The target is a C-type lectin domain-containing protein from the pinworm Enterobius vermicularis, and the sequence shown may be a single domain of it.

Target sequence: KQQAANCSYPHISVPEIPACYFEVKETGNYSEVSNRCQEHGMHVASVLSKKENDFLLTFLMGKYGNSFEHFLGLTEQGTWEDGSPVSFINGSSRCNVALTRFGWKCRMYTEHSAICKRIKVD

The binder is a 67-residue minibinder, initially without a reliable docked position.

Starting sequence: MDFTKEDVKNEENWEKFADTFTDLVERHFNFPGVLDLEKFKRNIRGADLEDRKIFLSDYLTLVEILQ

A model of the two together, with the target as the first chain:
């Protein structure tokens, strides 16, 4: 898809990561934010490498400083919502996790913003 | 420009770091309406020592990605 390859506003990208991202700012539980990602044709984001983790961290720390927690798409079964293999873990797992400046933390009973992702398909 | 962990303690070098990182982001993130670059710079400049180490690590990773 041409837009997924080049990502248009309000989706974000960096050249070396083949994905488009979108921030769901409205807080919700995991199911609510997952539904919002799906409304944009995306899943709650998988994070498959340190490079990907640090790109998202740069975006969030830059935007919010030290005051953010955003859901990633890790399920209670330790799998990614989008079906990607689990190739990288940066903290807690086998729970819904939020990306924080200190790594991934279990957030099962609280509401948060989320990062959505669509993998670019050539 | 190379930055190291010694720079996180030096206020003059840290201001230079904040400028450099902001410029890198401006040049390579293709969504200028999504990120407030002045706020981005302020967040870096005002970071405490622990957060400065995180920003430095993020910068070094991003430079590697963009090469």
């Amino acid at each position: 898809k041409q837009q997924a390859a080049n990502c248009s506003y309000p989706h974000i990208s960096v050249p070396e990561i083949p994905a488009c991202y979108f921030e769901v700012k409205e807080t919700g539980n995991y199911s609510e934010v997952s539904n919002r990602c799906q409304e944009h044709g995306m899943h709650v984001a998988s994070v498959l490498s340190k490079k990907e983790n640090d790109f998202l961290l740069t975006f969030l720390m830059g935007k919010y400083g030290n005051s953010f927690e955003h859901f990633l798409g890790l399920t209670e079964q330790g799998t990614w919502e989008d079906g990607s293999p689990v190739s990288f873990i940066n903290g807690s797992s086998r729970c819904n996790v939020a990306l924080t400046r200190f790594g991934w933390k279990c957030r099962m009973y609280t509401e948060h913003s989320a990062i959505c992702k669509r993998i670019k398909v050539d | 420009m190379d930055f190291t962990k010694e720079d996180v303690k030096n206020e003059e070098n840290w201001e230079k770091f904040a400028d450099t990182f902001t410029d890198l982001v401006e040049r390579h993130f293709n969504f200028p309406g999504v990120l407030d670059l002045e706020k981005f710079k302020r967040n870096i400049r005002g970071a405490d020592l622990e957060d400065r180490k995180i920003f430095l690590s993020d910068y070094l990773t991003l430079v590697e990605i963009l090469q």

The site comprises the target's helical residues between Lys50 and Tyr64, together with loop residues Tyr9 to Ile17, Gly65, Asn66, Arg101 and Phe102. All structures and changes in binding come from computation, not experiment. Substitutions are made in the binder, and each variant is compared with the template, the best design so far.

## Variant 1: positions 31 and 55

Changing phenylalanine 31 to leucine and phenylalanine 55 to methionine gives a predicted loss. Both helical positions give up an aromatic ring, but neither design docks reliably, so contacts cannot explain the difference.

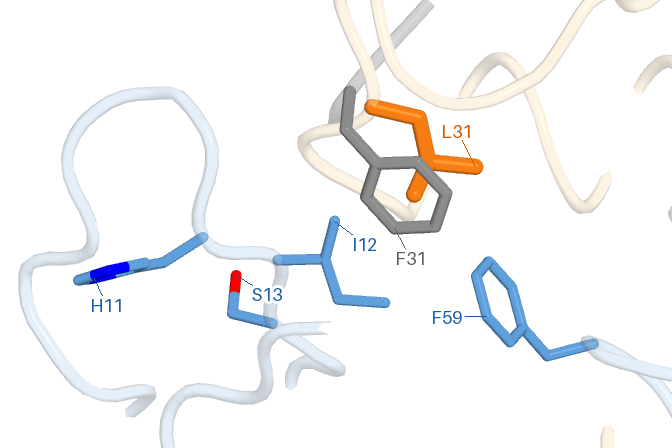
Phenylalanine 31 to leucine with target His11, Ile12, Ser13 and Phe59; in close-ups the old side chain is gray, the new one orange and target residues blue. In every panel, a dashed line is a polar contact in that particular model; some don't hold up in repeat predictions, and the text doesn't count them.

## Variant 2: position 65

With isoleucine 65 to methionine, the design is expected to be a much stronger binder and becomes the template. It now docks convincingly, with Met65, in helix 5, lying against target Val14, Glu16, Ile17 and Lys51. The longer, unbranched side chain probably reaches nonpolar surface that isoleucine cannot.

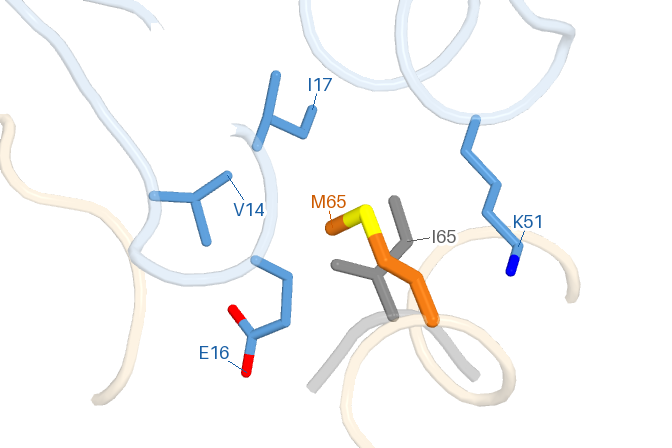
Isoleucine 65 to methionine, with target Val14, Glu16, Ile17 and Lys51.

## Variant 3: positions 23 and 66

Aspartate 23 to glutamate with leucine 66 to phenylalanine is superior by the score, and both are carried forward. Position 23, in helix 2, has no persistent target contact either way. Binder Leu66 touched only target Glu16, whereas the larger ring also covers Val14, and binder Phe29 now meets target Thr58. Added nonpolar burial is a plausible cause, although neither substitution is tested alone.

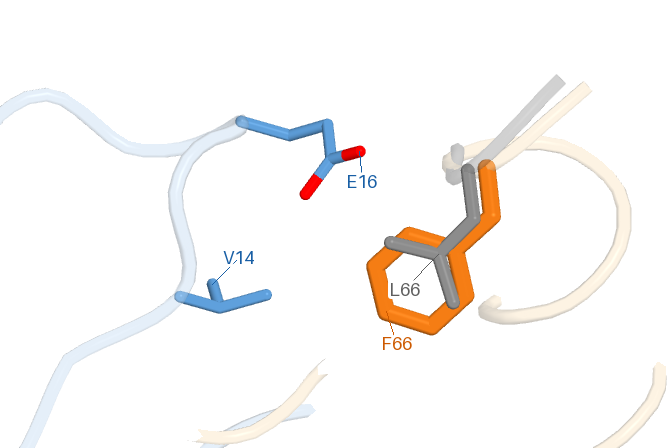
Leucine 66 to phenylalanine, with target Val14 and Glu16.

## Variant 4: position 35

Leucine 35 to isoleucine produces a large predicted loss. This loop residue shifts from target Lys63 to Phe59. Branching near the backbone may strain the loop, but the contacts alone do not account for the drop.

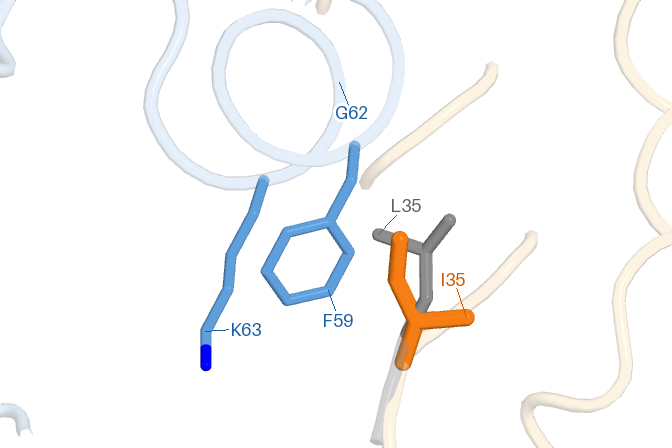
Leucine 35 to isoleucine, with target Phe59, Gly62 and Lys63.

## Variant 5: positions 51 and 61

The variant combining aspartate 51 to lysine and threonine 61 to isoleucine is far less likely to bind, by the model, and no longer docks reliably. In the template's helix 5, Asp51 touches target Met61 and forms a salt bridge with Arg101, while Thr61 rests against target Lys50, Lys51 and Asp54, hydrogen-bonding to the last. Lysine brings a like charge toward the arginine and isoleucine lacks the hydroxyl, so either could be responsible.

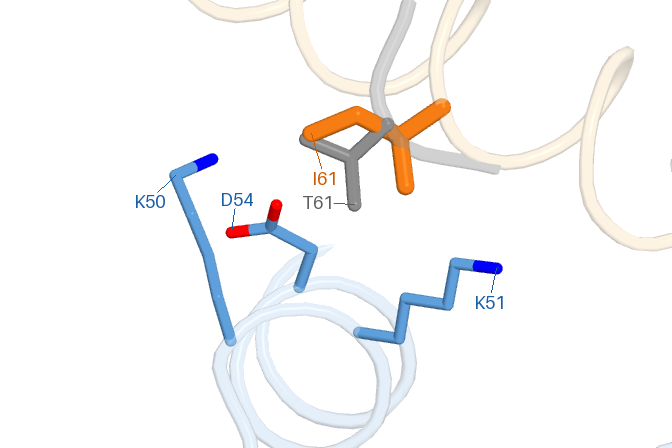
Threonine 61 to isoleucine, with target Lys50, Lys51 and Asp54.

## Variant 6: position 43

Asparagine 43 to glutamate is far inferior by the score. Binder Asn43, in helix 4, hydrogen-bonds to the backbone of target Gly62 and touches Gly65; with glutamate, docking becomes uncertain. The amide probably donates to a backbone carbonyl, which a carboxylate cannot do.

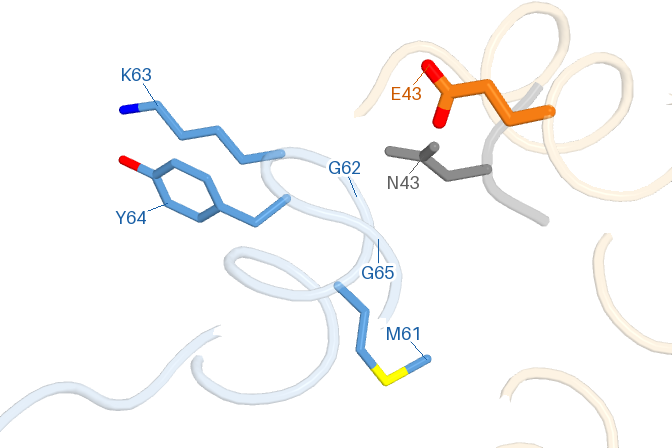
Asparagine 43 to glutamate, with target Met61 through Gly65.

## Variant 7: position 31

A large predicted loss follows from phenylalanine 31 to arginine. The ring, in helix 3, sat against target Ile12 and Phe59, whereas arginine hydrogen-bonds to the backbone of target Cys7. That bond seems a poor exchange for covering a hydrophobic patch.

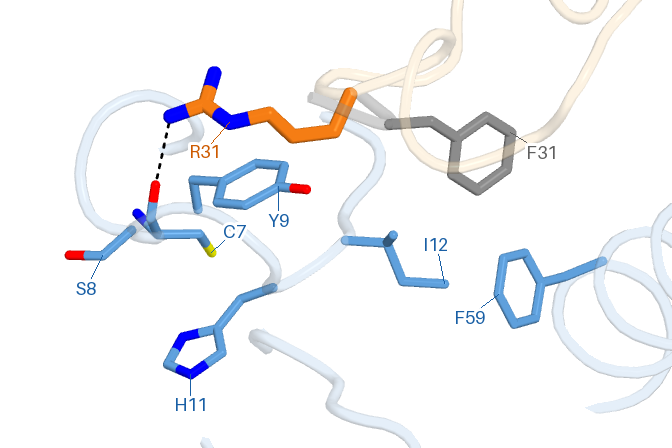
Phenylalanine 31 to arginine, with target Cys7, Tyr9, Ile12 and Phe59.

## Variant 8: position 54

Isoleucine 54 to aspartate is expected to make a much weaker binder. Ile54, in the binder's helix 5, lies against target Met61 and Arg101, and its replacement leaves no dependable binding mode. Despite the nearby positive charge, this spot appears to need nonpolar bulk.

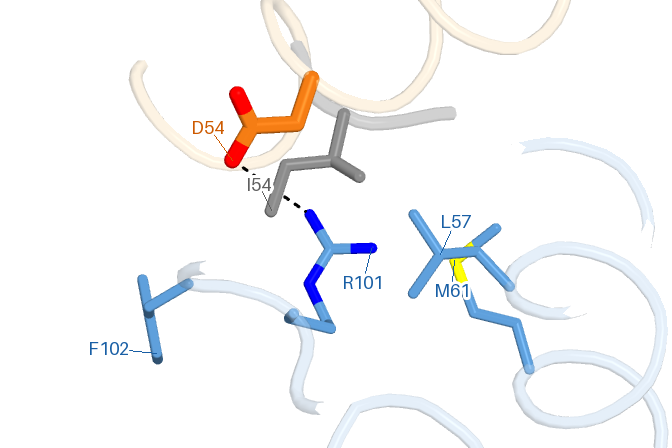
Isoleucine 54 to aspartate, with target Leu57, Met61, Arg101 and Phe102.

## Variant 9: position 51

With aspartate 51 to methionine, the design is less likely to bind, by the model. Methionine still touches target Met61 and Arg101 and adds Asn66, while binder Asp58 gains a hydrogen bond to the backbone of target Thr58. These additions apparently fail to repay the lost salt bridge.

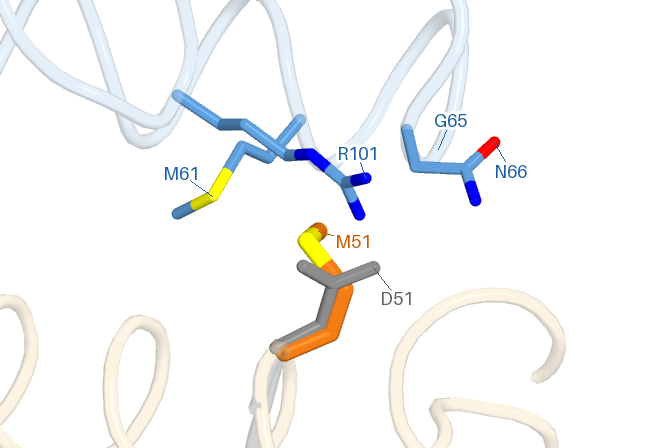
Aspartate 51 to methionine, with target Met61, Asn66 and Arg101.

## Variant 10: positions 51 and 66

Aspartate 51 to asparagine together with phenylalanine 66 to tyrosine gives a large predicted loss. Binder Asn51 hydrogen-bonds to target Asn66 and Arg101 but gives up the salt bridge and the contact with Met61. Binder Tyr66 moves from target Val14 and Glu16 to Pro15, and binder Phe29 leaves target Thr58. Both the missing charge and the displaced ring may contribute.

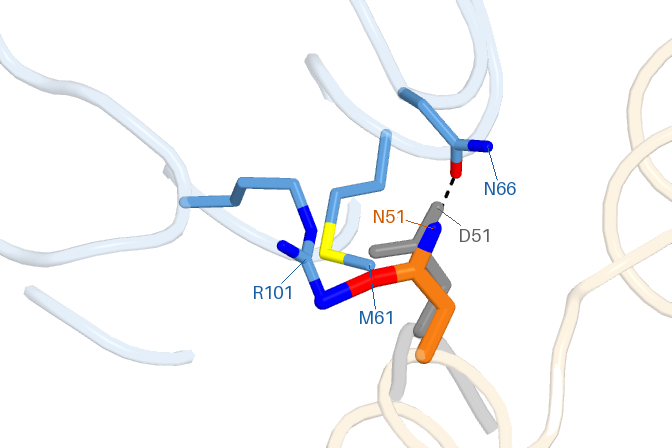
Aspartate 51 to asparagine, with target Met61, Asn66 and Arg101.

## Variant 11: position 51

The variant with aspartate 51 to glutamine is far inferior by the score. Its placement on the target is uncertain. Like the other replacements here, glutamine cannot form a salt bridge with target Arg101. It fares worse than methionine, perhaps because it also offers less nonpolar surface.

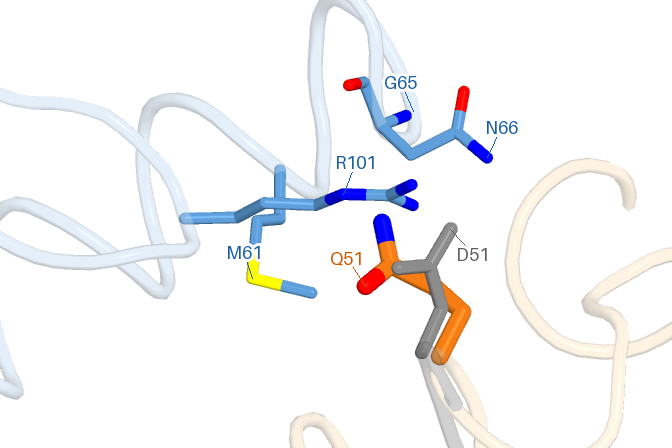
Aspartate 51 to glutamine, with target Met61, Asn66 and Arg101.

## Variant 12: position 58

Aspartate 58 to tyrosine leaves predicted binding about level, and the template stays. Asp58, in the binder's helix 5, touches target Leu57 and hydrogen-bonds to Thr58, but sits near the like-charged Asp54. Tyrosine trades that bond and repulsion for packing against target Asp54, Leu57 and Met61. Binder Asp51 gains a hydrogen bond to target Asn66, while binder Phe29 and Phe31 lose target Val14 and Phe59, respectively. These effects may cancel.

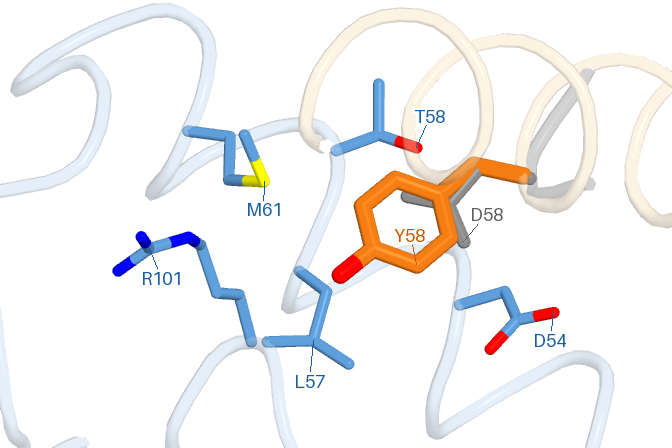
Aspartate 58 to tyrosine, with target Asp54, Leu57, Thr58 and Met61.

## Variant 13: positions 21 and 66

Combining phenylalanine 21 to serine with phenylalanine 66 to leucine is expected to yield a much weaker binder. Position 21, in helix 2, loses target Thr58, and position 66 keeps target Glu16 but loses Val14. Binder Phe29 and Asp58 also lose their packing and hydrogen bond, respectively, with target Thr58. A new hydrogen bond from binder Thr61 to target Lys50 seems insufficient to offset removing both rings.

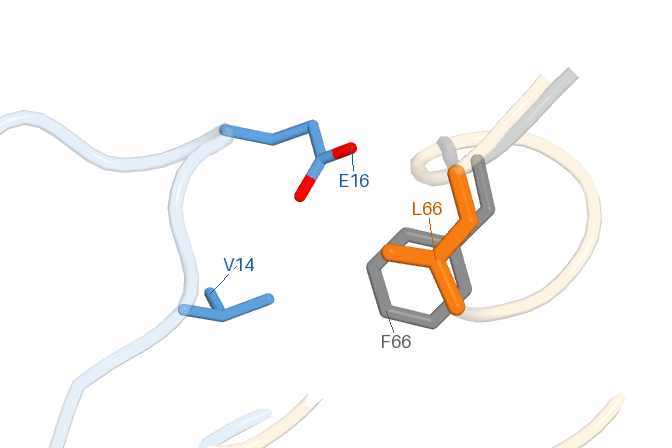
Phenylalanine 66 to leucine, with target Val14 and Glu16.

## Variant 14: positions 28 and 31

Histidine 28 to leucine plus phenylalanine 31 to isoleucine makes the design far less likely to bind, by the model. Docking is again unreliable. Binder His28, in helix 2, only grazed target Ser13 to Glu16, so losing the ring against target Ile12 and Phe59 is the likelier cause, though the effects are not separated.

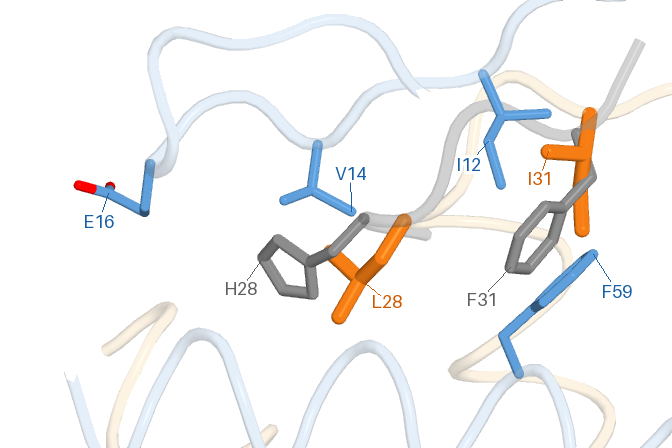
Phenylalanine 31 to isoleucine and histidine 28 to leucine, with target Ile12, Val14, Glu16 and Phe59.

## Variant 15: position 32

Proline 32 to alanine is essentially equivalent by the score and is not retained. In helix 3, proline skims target Tyr9 and His11, and alanine only Tyr9, suggesting a peripheral position. Elsewhere, binder Leu62 gains contact with target Asp54, and binder Phe29 loses target Thr58.

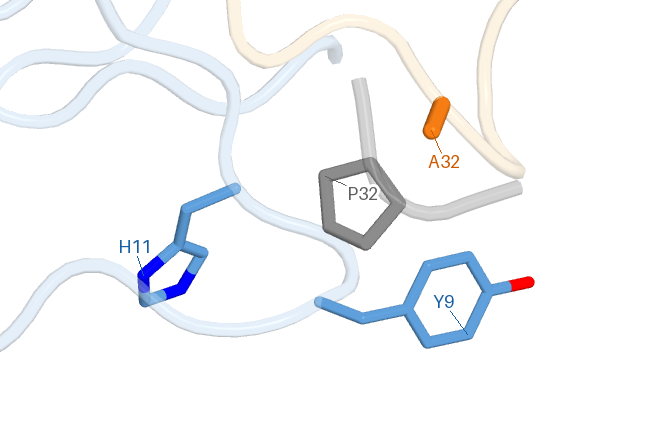
Proline 32 to alanine, with target Tyr9 and His11.

## Variant 16: position 29

Phenylalanine 29 to threonine brings a predicted gain and is retained. This loop position keeps target Val14 and Phe55 but releases Thr58. Neighboring binder Asn30 now lies against target Ile12 and hydrogen-bonds to the backbone of His11 and Ser13. Binder Val34 loses target Ile12 and Phe59, and binder Leu35 loses target Lys63. The smaller side chain may let the binder settle closer to the target's loop.

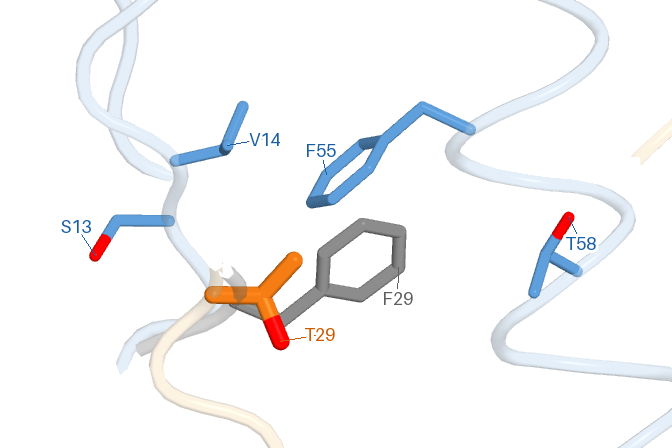
Phenylalanine 29 to threonine, with target Ser13, Val14, Phe55 and Thr58.

## Final design

The best design is variant 16, which carries aspartate 23 to glutamate, phenylalanine 29 to threonine, isoleucine 65 to methionine and leucine 66 to phenylalanine. Its interface is modelled with confidence, and it is expected to be a much stronger binder than the starting design.

Final sequence: MDFTKEDVKNEENWEKFADTFTELVERHTNFPGVLDLEKFKRNIRGADLEDRKIFLSDYLTLVEMFQ

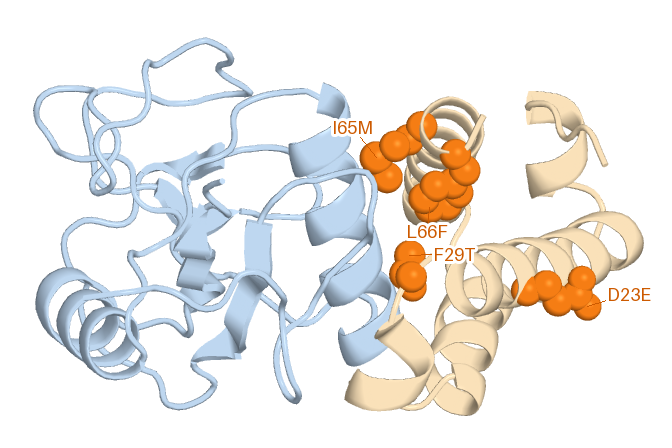
The final complex, with the target pale blue, the binder pale orange and side chains that differ from the start as orange spheres.

## What the target wants

The predictions favor nonpolar cover along the target's helix and adjoining loop. Binder Met65 reaches target Ile17 and Phe55, Phe31 covers target Ile12 and Phe59, and Ile54 meets target Met61. Rings at binder positions 21 and 66, facing target Thr58 and Val14, also appear useful, although they were changed only in combinations.

The favored polar groups are binder Asp51 opposite target Arg101, Asn43 against the backbone of target Gly62 and Lys63, and probably Thr61 beside target Asp54. At position 29, threonine is preferred to phenylalanine, with binder Asn30 bonding to the backbone of target His11 and Ser13.

Binder positions 32 and 58 tolerate the replacements tried. The predictions argue against arginine at 31, isoleucine at 35, an acid at 43 or 54, and removing the negative charge at 51, even when new contacts appear in exchange.